How does a protein grip a surface that mixes charged and polar groups with aromatic rings and stretches of bare backbone? Covering a ring pays off by excluding water, but covering a polar group costs energy unless the binder supplies a new partner. That is the problem posed by this site on a thioredoxin-like protein from Agaricomycetes.

The target's sequence: MFSAFNRTIPQLSIFHNTQSSSSKEALRLLQNALTVAQQNKAPLKFNLEVINDQPPTSDQLRTIQSYIKPSSPASPSPSIFISSHPTSDVQPNTIDDVVKLAKSNPNALKWPIVVDWDAGKAVVGNLQGVKSMLEEMRKEQTE

The starting binder, a nanobody: EVQLVESGGGVVQPGGSLRLSCVASRITSSGNTMAWYRQTPGNQRDWLATILPFGLTRYADSVKGRFTVSRDNAKNTVYLQMNSLRPEDTALYYCRDQPHGYWGQGTLVTVSS

Predicted complex (target, then binder):
């Protein structure tokens, strides 16, 4: 039992690729979730920062990596950010390698990257994951 | 593993000010959301303030206008400036690595006449 429990308003970021259809759809889903429906829908409460065509920094990627549930098997940790189908010789060994690759070839990253900085949750190149994140947030905010 | 160490607590008269520090031992401090909480005996920890990695801050209504959170990422340190302190601010103050759930050991603040 507790006397004061303040809900925080989550701060979300989307690292958005303006040329990616899945990134555009993710952004639309996030923006629609904030829309005030005066009739019977409660909009979600969160702050959204939209970062256009800029990959996350090394520090941001390390933080995002820490939010993604690392499996105990061989950690493909930096490769979680790399889009499908480079050869094995383009597998990054470090987060700094991911940043270098993204600077030379932005399409090498999985887009979009959506992060809830308060809950420590991130979704990398996974539109269904964005939908699930919003659904989880809706459950928490309607309790 | 991240260790969080709070400091700056002490005894102060009502109306006084204190500045708390929270030093993180490892690399995650610059990229993590950090928060301050306080706890009185027998109660749950109450959220006070949050600072996001990009410097955006949020406050509980009970401390808004009196407390200010800030950070110095080069020093892996988060601060809580507490002004206009009241006896009901007496508590053990904790910083927290919010997404990962790591807590510091706490620093005691006593506001008494």
């Amino acid at each position: 039992m507790f006397s004061a429990f303040n809900r925080t308003i989550p701060q979300l970021s989307i690292f958005h690729n303006t040329q990616s259809s899945s990134s555009k759809e993710a952004l639309r889903l996030l923006q629609n979730a904030l829309t005030v429906a005066q009739q019977n829908k409660a909009p979600l409460k969160f702050n959204l920062e939209v970062i256009n065509d800029q990959p996350p920094t090394s520090d941001q990627l390390r933080t995002i990596q820490s939010y993604i549930k690392p499996s105990s098997p061989a950690s493909p940790s930096p490769s979680i950010f790399i889009s499908s189908h480079p050869t094995s010789d383009v597998q990054p060994n470090t987060i700094d390698d991911v940043v270098k690759l993204a600077k030379s070839n932005p399409n090498a990253l999985k887009w979009p990257i959506v992060v809830d900085w308060d809950a420590g949750k991130a979704v990398v190149g996974n539109l269904q994951g964005v939908k699930s994140m919003l659904e989880e947030m809706r459950k928490e905010q309607t309790e | 593993e991240v260790q969080l160490v709070e400091s700056g607590g002490g005894v102060v008269q009502p109306g006084g000010s204190l500045r708390l520090s929270c030093v993180a031992s490892r690399i995650t401090s610059s990229g993590n959301t950090m928060a301050w909480y306080r706890q009185t005996p027998g109660n749950q920890r109450d959220w006070l303030a949050t600072i996001l990695p990009f410097g955006l801050t949020r406050y509980a209504d009970s401390v808004k206008g009196r407390f200010t959170v800030s950070r110095d990422n080069a020093k892996n340190t988060v601060y809580l400036q507490m002004n206009s302190l009241r006896p009901e601010d007496t508590a053990l103050y904790y910083c927290r690595d919010q997404p990962h759930g790591y807590w510091g050991q706490g620093t005691l603040v006593t506001v008494s006449s």

Residues are numbered sequentially along each chain, not by an antibody scheme. All structures and binding effects here are computed rather than measured, and may be mistaken. Each mutant is compared with the working design, the best one so far.

## Mutant 1

Do serine 30 to tyrosine, glycine 31 to serine and leucine 52 to glutamate improve predicted binding? No, they make it worse, and the model cannot place the binder reliably. In the starting design, Ser30 in CDR1 has no steady contact and Gly31 only grazes the target, but Leu52 in CDR2 rests against the target's Gln11 and Trp117. A carboxylate may be costly to bury there, though the three effects cannot be separated.

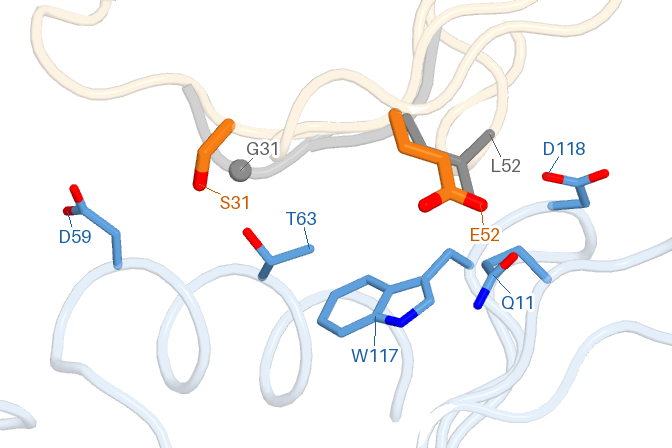
Leucine 52 to glutamate and glycine 31 to serine, overlaid on the earlier pose near target Gln11, Thr63 and Trp117, with old side chains gray, new ones orange and target residues blue. The close-ups each come from a single predicted structure, whose polar contacts are dashed; only those that persist from model to model count as bonds in the text.

## Mutant 2

Do asparagine 32 to histidine and leucine 52 to lysine compromise recognition of the target? Yes, in the prediction they do, and again no dependable pose emerges. Asn32 merely brushes the target's Thr63 and Tyr67. Losing Leu52's compact hydrophobic contact is a plausible cause, but the bulkier histidine could also be responsible.

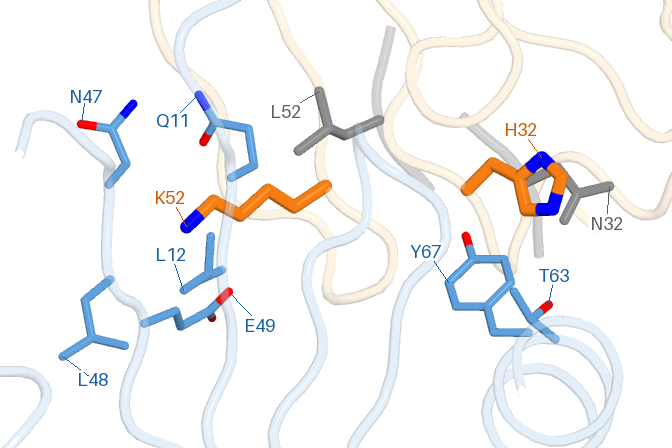
Leucine 52 to lysine and asparagine 32 to histidine, with target Gln11, Glu49, Thr63 and Tyr67.

## Mutant 3

Would serine 30 to asparagine with phenylalanine 54 to glutamate bind better or worse than the working design? Worse, by prediction, with the pose left uncertain. Ser30 has no contact to lose, whereas Phe54 in CDR2 lies against the target's Gln60 and Trp117. Glutamate is probably a poor substitute for that broad, nonpolar ring.

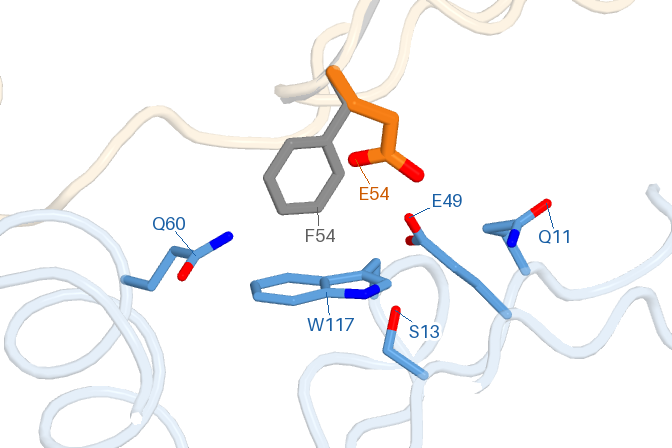
Phenylalanine 54 to glutamate, overlaid on the earlier pose near target Gln60 and Trp117.

## Mutant 4

Do glycine 31 to leucine, asparagine 32 to glycine and proline 53 to phenylalanine improve modelled binding? No, it worsens, and the binder finds no convincing position. The two original CDR1 residues hardly reach the target, but Pro53 sits on its Trp117. Proline also restrains the backbone, so replacing it may both loosen CDR2 and crowd the contact.

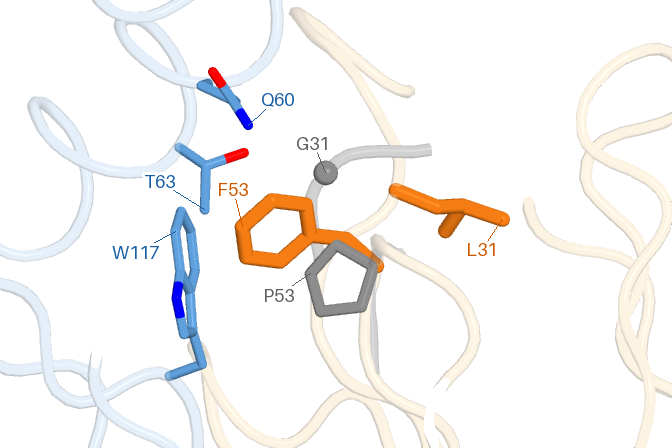
Proline 53 to phenylalanine and glycine 31 to leucine, overlaid on the earlier pose near target Gln60, Thr63 and Trp117.

## Mutant 5

Do asparagine 32 to leucine, phenylalanine 54 to leucine and arginine 58 to aspartate compromise recognition? Yes, predicted recognition suffers, and there is no trustworthy pose to inspect. Besides giving up the Phe54 ring, the binder loses the arginine that hydrogen-bonds to the backbone of the target's Ile9. Aspartate is short and cannot donate such a bond, although any of the swaps may contribute.

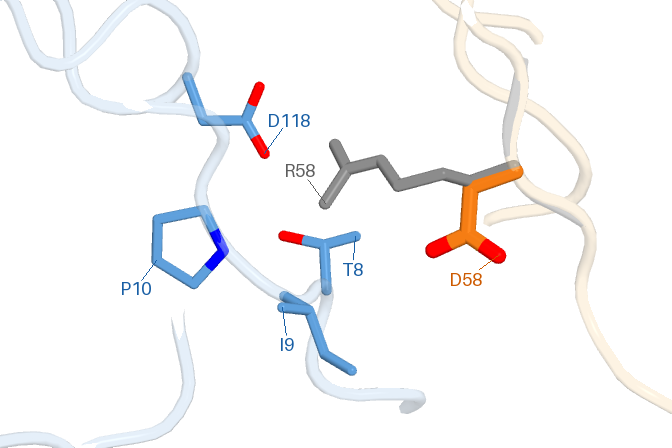
Arginine 58 to aspartate, overlaid on the earlier pose near target Thr8, Ile9 and Asp118.

## Mutant 6

Would proline 99 to arginine bind better or worse than the working design? Far better, the prediction says. Pro99 in CDR3 lies against the target's Tyr67 and Gly120. Arginine keeps both contacts, adds Ala119 and hydrogen-bonds to the backbone of Ser66. Its own backbone, which now has the NH that proline lacks, bonds to that of the target's Asp118.

Elsewhere, the binder's Gly31 gains a backbone hydrogen bond to the target's Tyr67, and framework Arg45 pairs its backbone with the target's Ala4. Arginine seems to suit this spot by covering nonpolar surface while satisfying polar groups. The swap is carried forward.

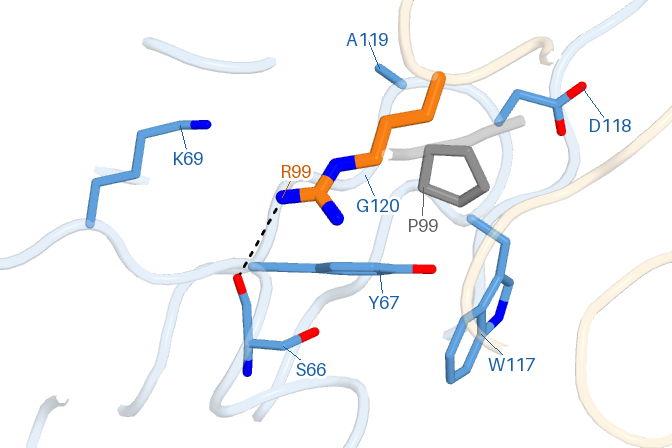
Proline 99 to arginine, with target Ser66, Tyr67, Asp118, Ala119 and Gly120.

## Mutant 7

Do arginine 96 to tyrosine and arginine 99 to methionine improve predicted binding? No, they make it much worse. Met99 still touches the target's Tyr67 and Gly120, but loses Ala119 and both hydrogen bonds, suggesting that a long, greasy chain is not enough. Tyr96 gives up Arg96's contact with the target's Phe5. The binder's Gln44 and Arg45 also leave that ring, and Arg45 loses a backbone bond to the target's Asn6.

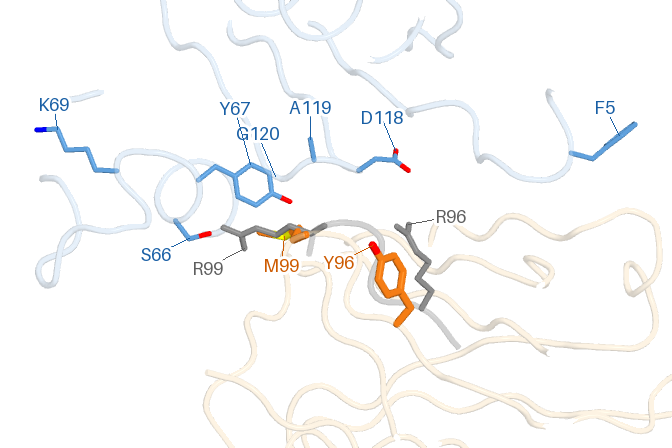
Arginine 99 to methionine and arginine 96 to tyrosine, with target Phe5, Ser66, Tyr67 and Asp118.

## Mutant 8

Does leucine 56 to arginine compromise recognition? Yes, severely, according to the model. Leu56 in CDR2 has no steady partner, and arginine forms a salt bridge with the target's Glu49. Yet the binder's Arg45 loses its backbone bond to the target's Ala4. An exposed salt bridge may earn little because water competes for both charges, but these contacts do not fully explain so large a drop.

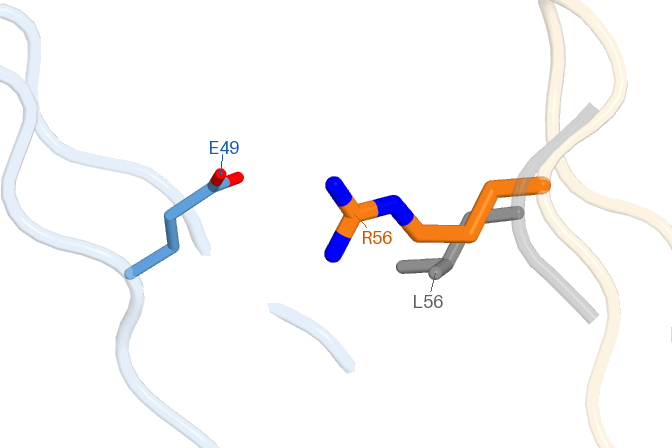
Leucine 56 to arginine, with target Glu49.

## Mutant 9

Would leucine 56 to arginine together with glycine 101 to lysine bind better or worse than the working design? Better, in the prediction. Arg56 now lies against the target's Glu49 as well as bridging to it, and the binder's Arg58 settles against the target's Gln11. Lys101 in CDR3 is the only difference from the previous mutant, yet like glycine it makes no steady contact. It may act through loop shape or overall charge. Both swaps are kept.

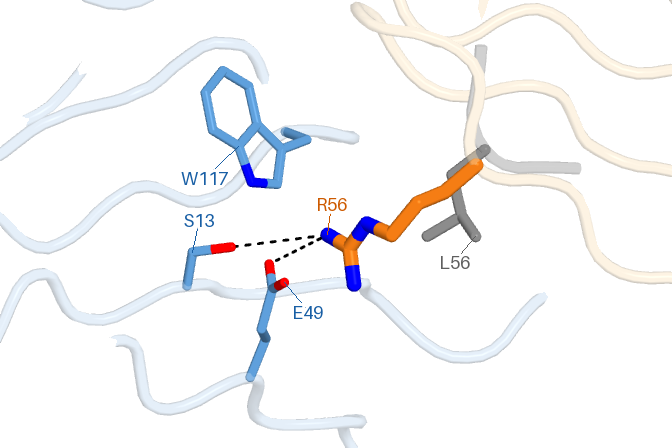
Leucine 56 to arginine, with target Ser13, Glu49 and Trp117.

## Mutant 10

Does glycine 31 to isoleucine improve computed binding? No, it makes it worse. The backbone hydrogen bond to the target's Tyr67 survives, and the side chain adds no steady contact. A branched, nonpolar group may fit poorly beside the hydroxyls of the target's Thr63 and Ser66.

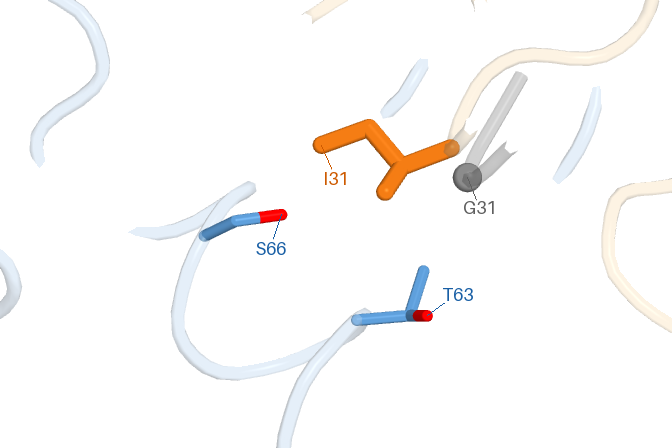
Glycine 31 to isoleucine, with target Thr63 and Ser66.

## Mutant 11

Does glycine 31 to isoleucine with histidine 100 to tyrosine compromise recognition? Yes, predicted recognition falls. Ile31 again keeps just the backbone bond to the target's Tyr67, and neither histidine nor tyrosine at CDR3 position 100 holds on to the target. Tyrosine does not make up for the isoleucine.

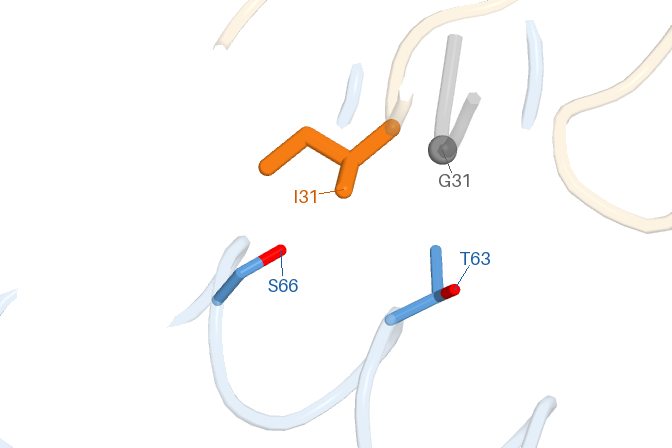
Glycine 31 to isoleucine, with target Thr63 and Ser66.

## Mutant 12

Would glycine 31 to isoleucine, arginine 56 to lysine and glutamine 98 to leucine bind better or worse than the working design? Far worse, as modelled. Ile31 loses the bond to the target's Tyr67, and Lys56 keeps the salt bridge to its Glu49 without arginine's packing. Leu98 in CDR3 trades a hydrogen bond to the target's Thr8 for contact with Asp118. The binder's Pro53 also leaves the target's Trp117, so the damage appears to be spread out.

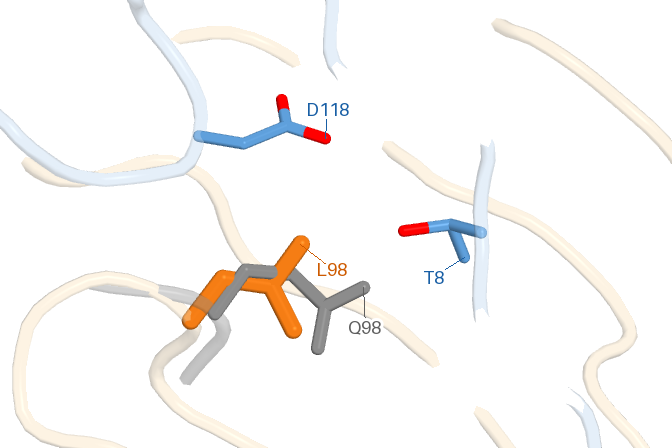
Glutamine 98 to leucine, with target Thr8 and Asp118.

## Mutant 13

Do arginine 56 to glycine, arginine 96 to asparagine and arginine 99 to glycine improve predicted binding? No, it becomes far worse, and no reliable pose remains. These arginines reach the target's Glu49, its Phe5 and the patch around its Tyr67, respectively. The short replacements presumably cannot span those gaps, and two glycines may slacken the loops.

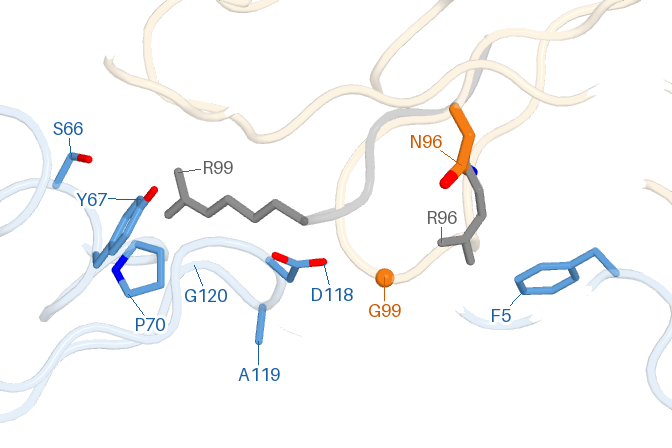
Arginine 99 to glycine and arginine 96 to asparagine, overlaid on the earlier pose near target Phe5, Ser66, Tyr67 and Asp118.

## Mutant 14

Do phenylalanine 54 to methionine and arginine 56 to asparagine compromise recognition? Yes, the predicted loss is large. In the working design, Phe54 covers the target's Asp59, Gln60, Thr63 and Trp117. Methionine holds only the first two, perhaps because a flexible chain cannot match a flat ring. Asn56 loses the target's Glu49, and a new contact between the binder's Pro53 and the target's Thr63 does not compensate.

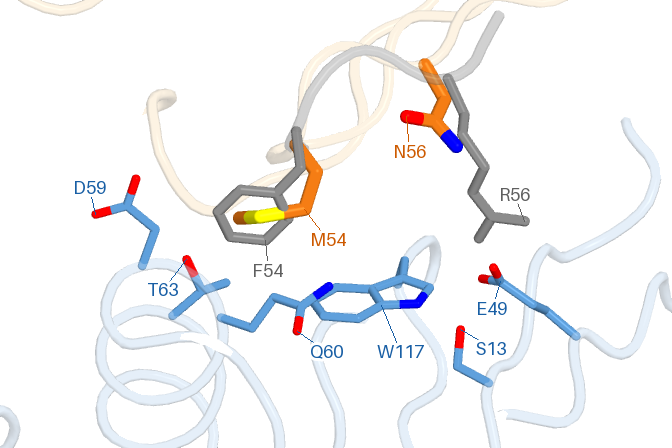
Phenylalanine 54 to methionine and arginine 56 to asparagine, with target Glu49, Asp59, Gln60, Thr63 and Trp117.

## Mutant 15

Would glycine 31 to glutamine with histidine 100 to tyrosine bind better or worse than the working design? Better, by prediction. Gln31 preserves the backbone bond to the target's Tyr67, and Tyr100 has no steady partner, so the contacts alone do not explain the gain. But this mutant differs from mutant 11 only at position 31, where glutamine therefore outdoes isoleucine. Its flexible, polar side chain probably suits the target's nearby hydroxyls. Both swaps join the working design.

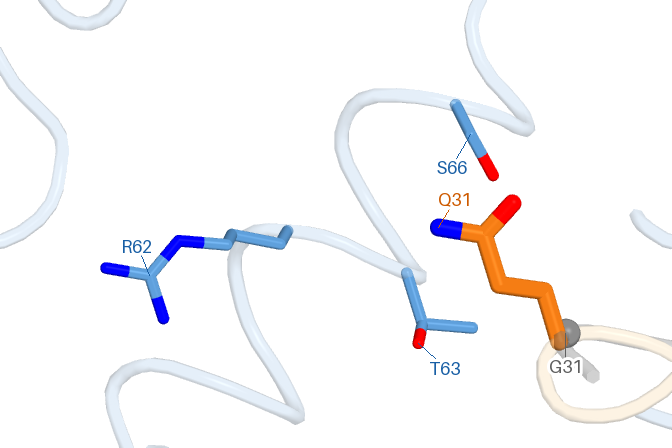
Glycine 31 to glutamine, with target Arg62, Thr63 and Ser66.

## Mutant 16

Do serine 29 to valine, arginine 58 to lysine and glutamine 98 to leucine improve predicted binding? Yes. Position 29 in CDR1 stays clear of the target, and Lys58 maintains arginine's contact with its Gln11. Gln98 only skims the target's Thr8 and Asp118 in the working design, whereas leucine rests against Asp118.

Elsewhere, the binder's Lys101 gains a salt bridge to the target's Glu140 and Pro53 reaches its Thr63, while Leu52 leaves its Trp117. The interface seems to resettle, and no single swap can take the credit. All three are kept.

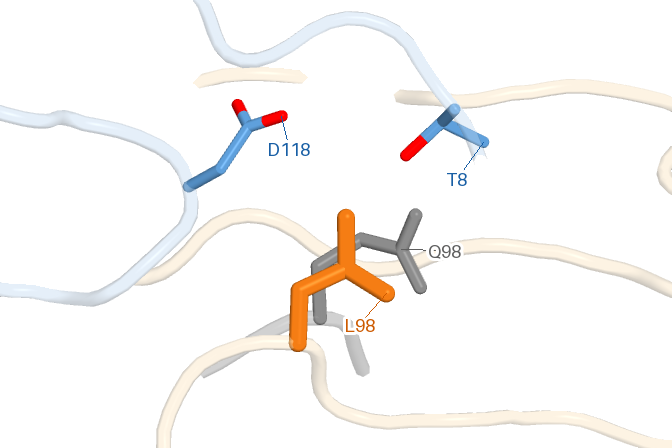
Glutamine 98 to leucine, with target Thr8 and Asp118.

## Mutant 17

Do leucine 52 to arginine and lysine 58 to serine compromise recognition? No, predicted recognition is about the same. Arg52 keeps contact with the target's Gln11, hydrogen-bonds to Thr8 and the Ile9 backbone, and forms a salt bridge with Asp118. The binder's Thr33 also bonds to that aspartate, and Trp47 meets the target's Asn6.

Against this, Ser58 loses the target's Gln11, framework Tyr37 and Gln44 leave its Phe5, and Gln44 also leaves Ala4. Gains and losses apparently cancel, and the working design stands.

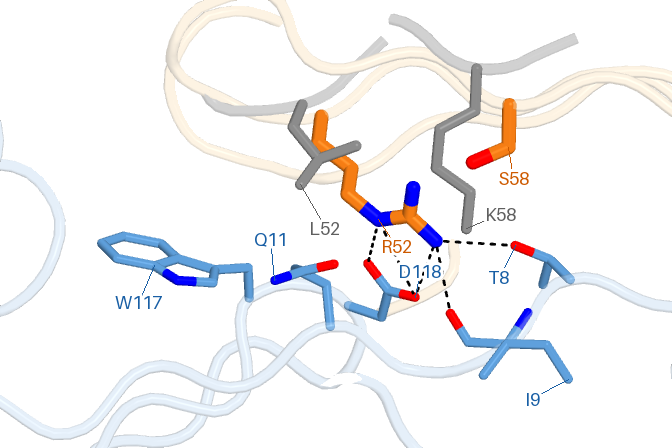
Leucine 52 to arginine and lysine 58 to serine, with target Thr8, Ile9, Gln11 and Asp118.

## What the target wants

The best design overall is mutant 16, with a confidently modelled interface and far better predicted binding than the start. It carries Val29, Gln31, Arg56, Lys58, Leu98, Arg99, Tyr100 and Lys101.

Its sequence: EVQLVESGGGVVQPGGSLRLSCVASRITVSQNTMAWYRQTPGNQRDWLATILPFGRTKYADSVKGRFTVSRDNAKNTVYLQMNSLRPEDTALYYCRDLRYKYWGQGTLVTVSS

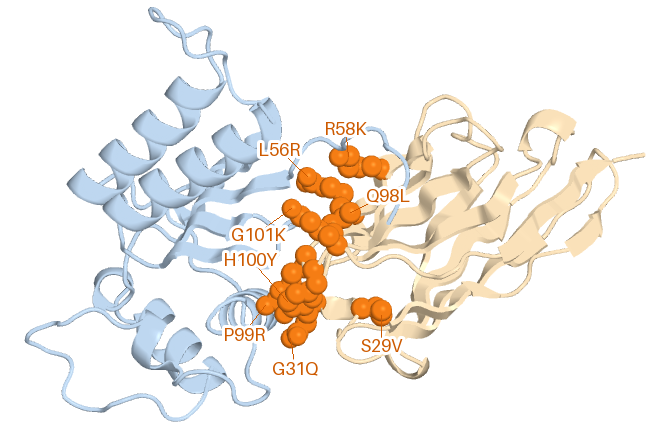
The final complex, with the target pale blue, the binder pale orange and side chains that differ from the start as orange spheres.

The predictions most clearly favor arginine at binder position 99, which covers the target's Tyr67 and bonds to its backbone on either side. They also favor rigid rings, Pro53 and Phe54, over the target's Thr63 and Trp117, with the binder's Thr33 bonding to the Trp117 backbone. At position 31 they prefer polar glutamine, which in the final model touches the target's Thr63 and hydrogen-bonds to Ser66 and Tyr67.

The framework matters too. The binder's Tyr37, Gln44, Arg45 and Trp103 join Arg96 around the target's Phe5, while Arg45 and Trp47 make backbone bonds to the same loop. Leu52 and Lys58 rest on the target's Gln11, Leu98 meets its Asp118, and Lys101 pairs with its Glu140. Arg56 helps only alongside Lys101 and has no steady contact in the final model.

The predictions argue against isoleucine at 31 and, less directly because those swaps come in groups, against acidic residues in CDR2 or replacing Pro53, Phe54, Arg96 or Arg99. They also warn against trusting a new salt bridge when backbone bonds or the packing around the target's Phe5 are lost along the way.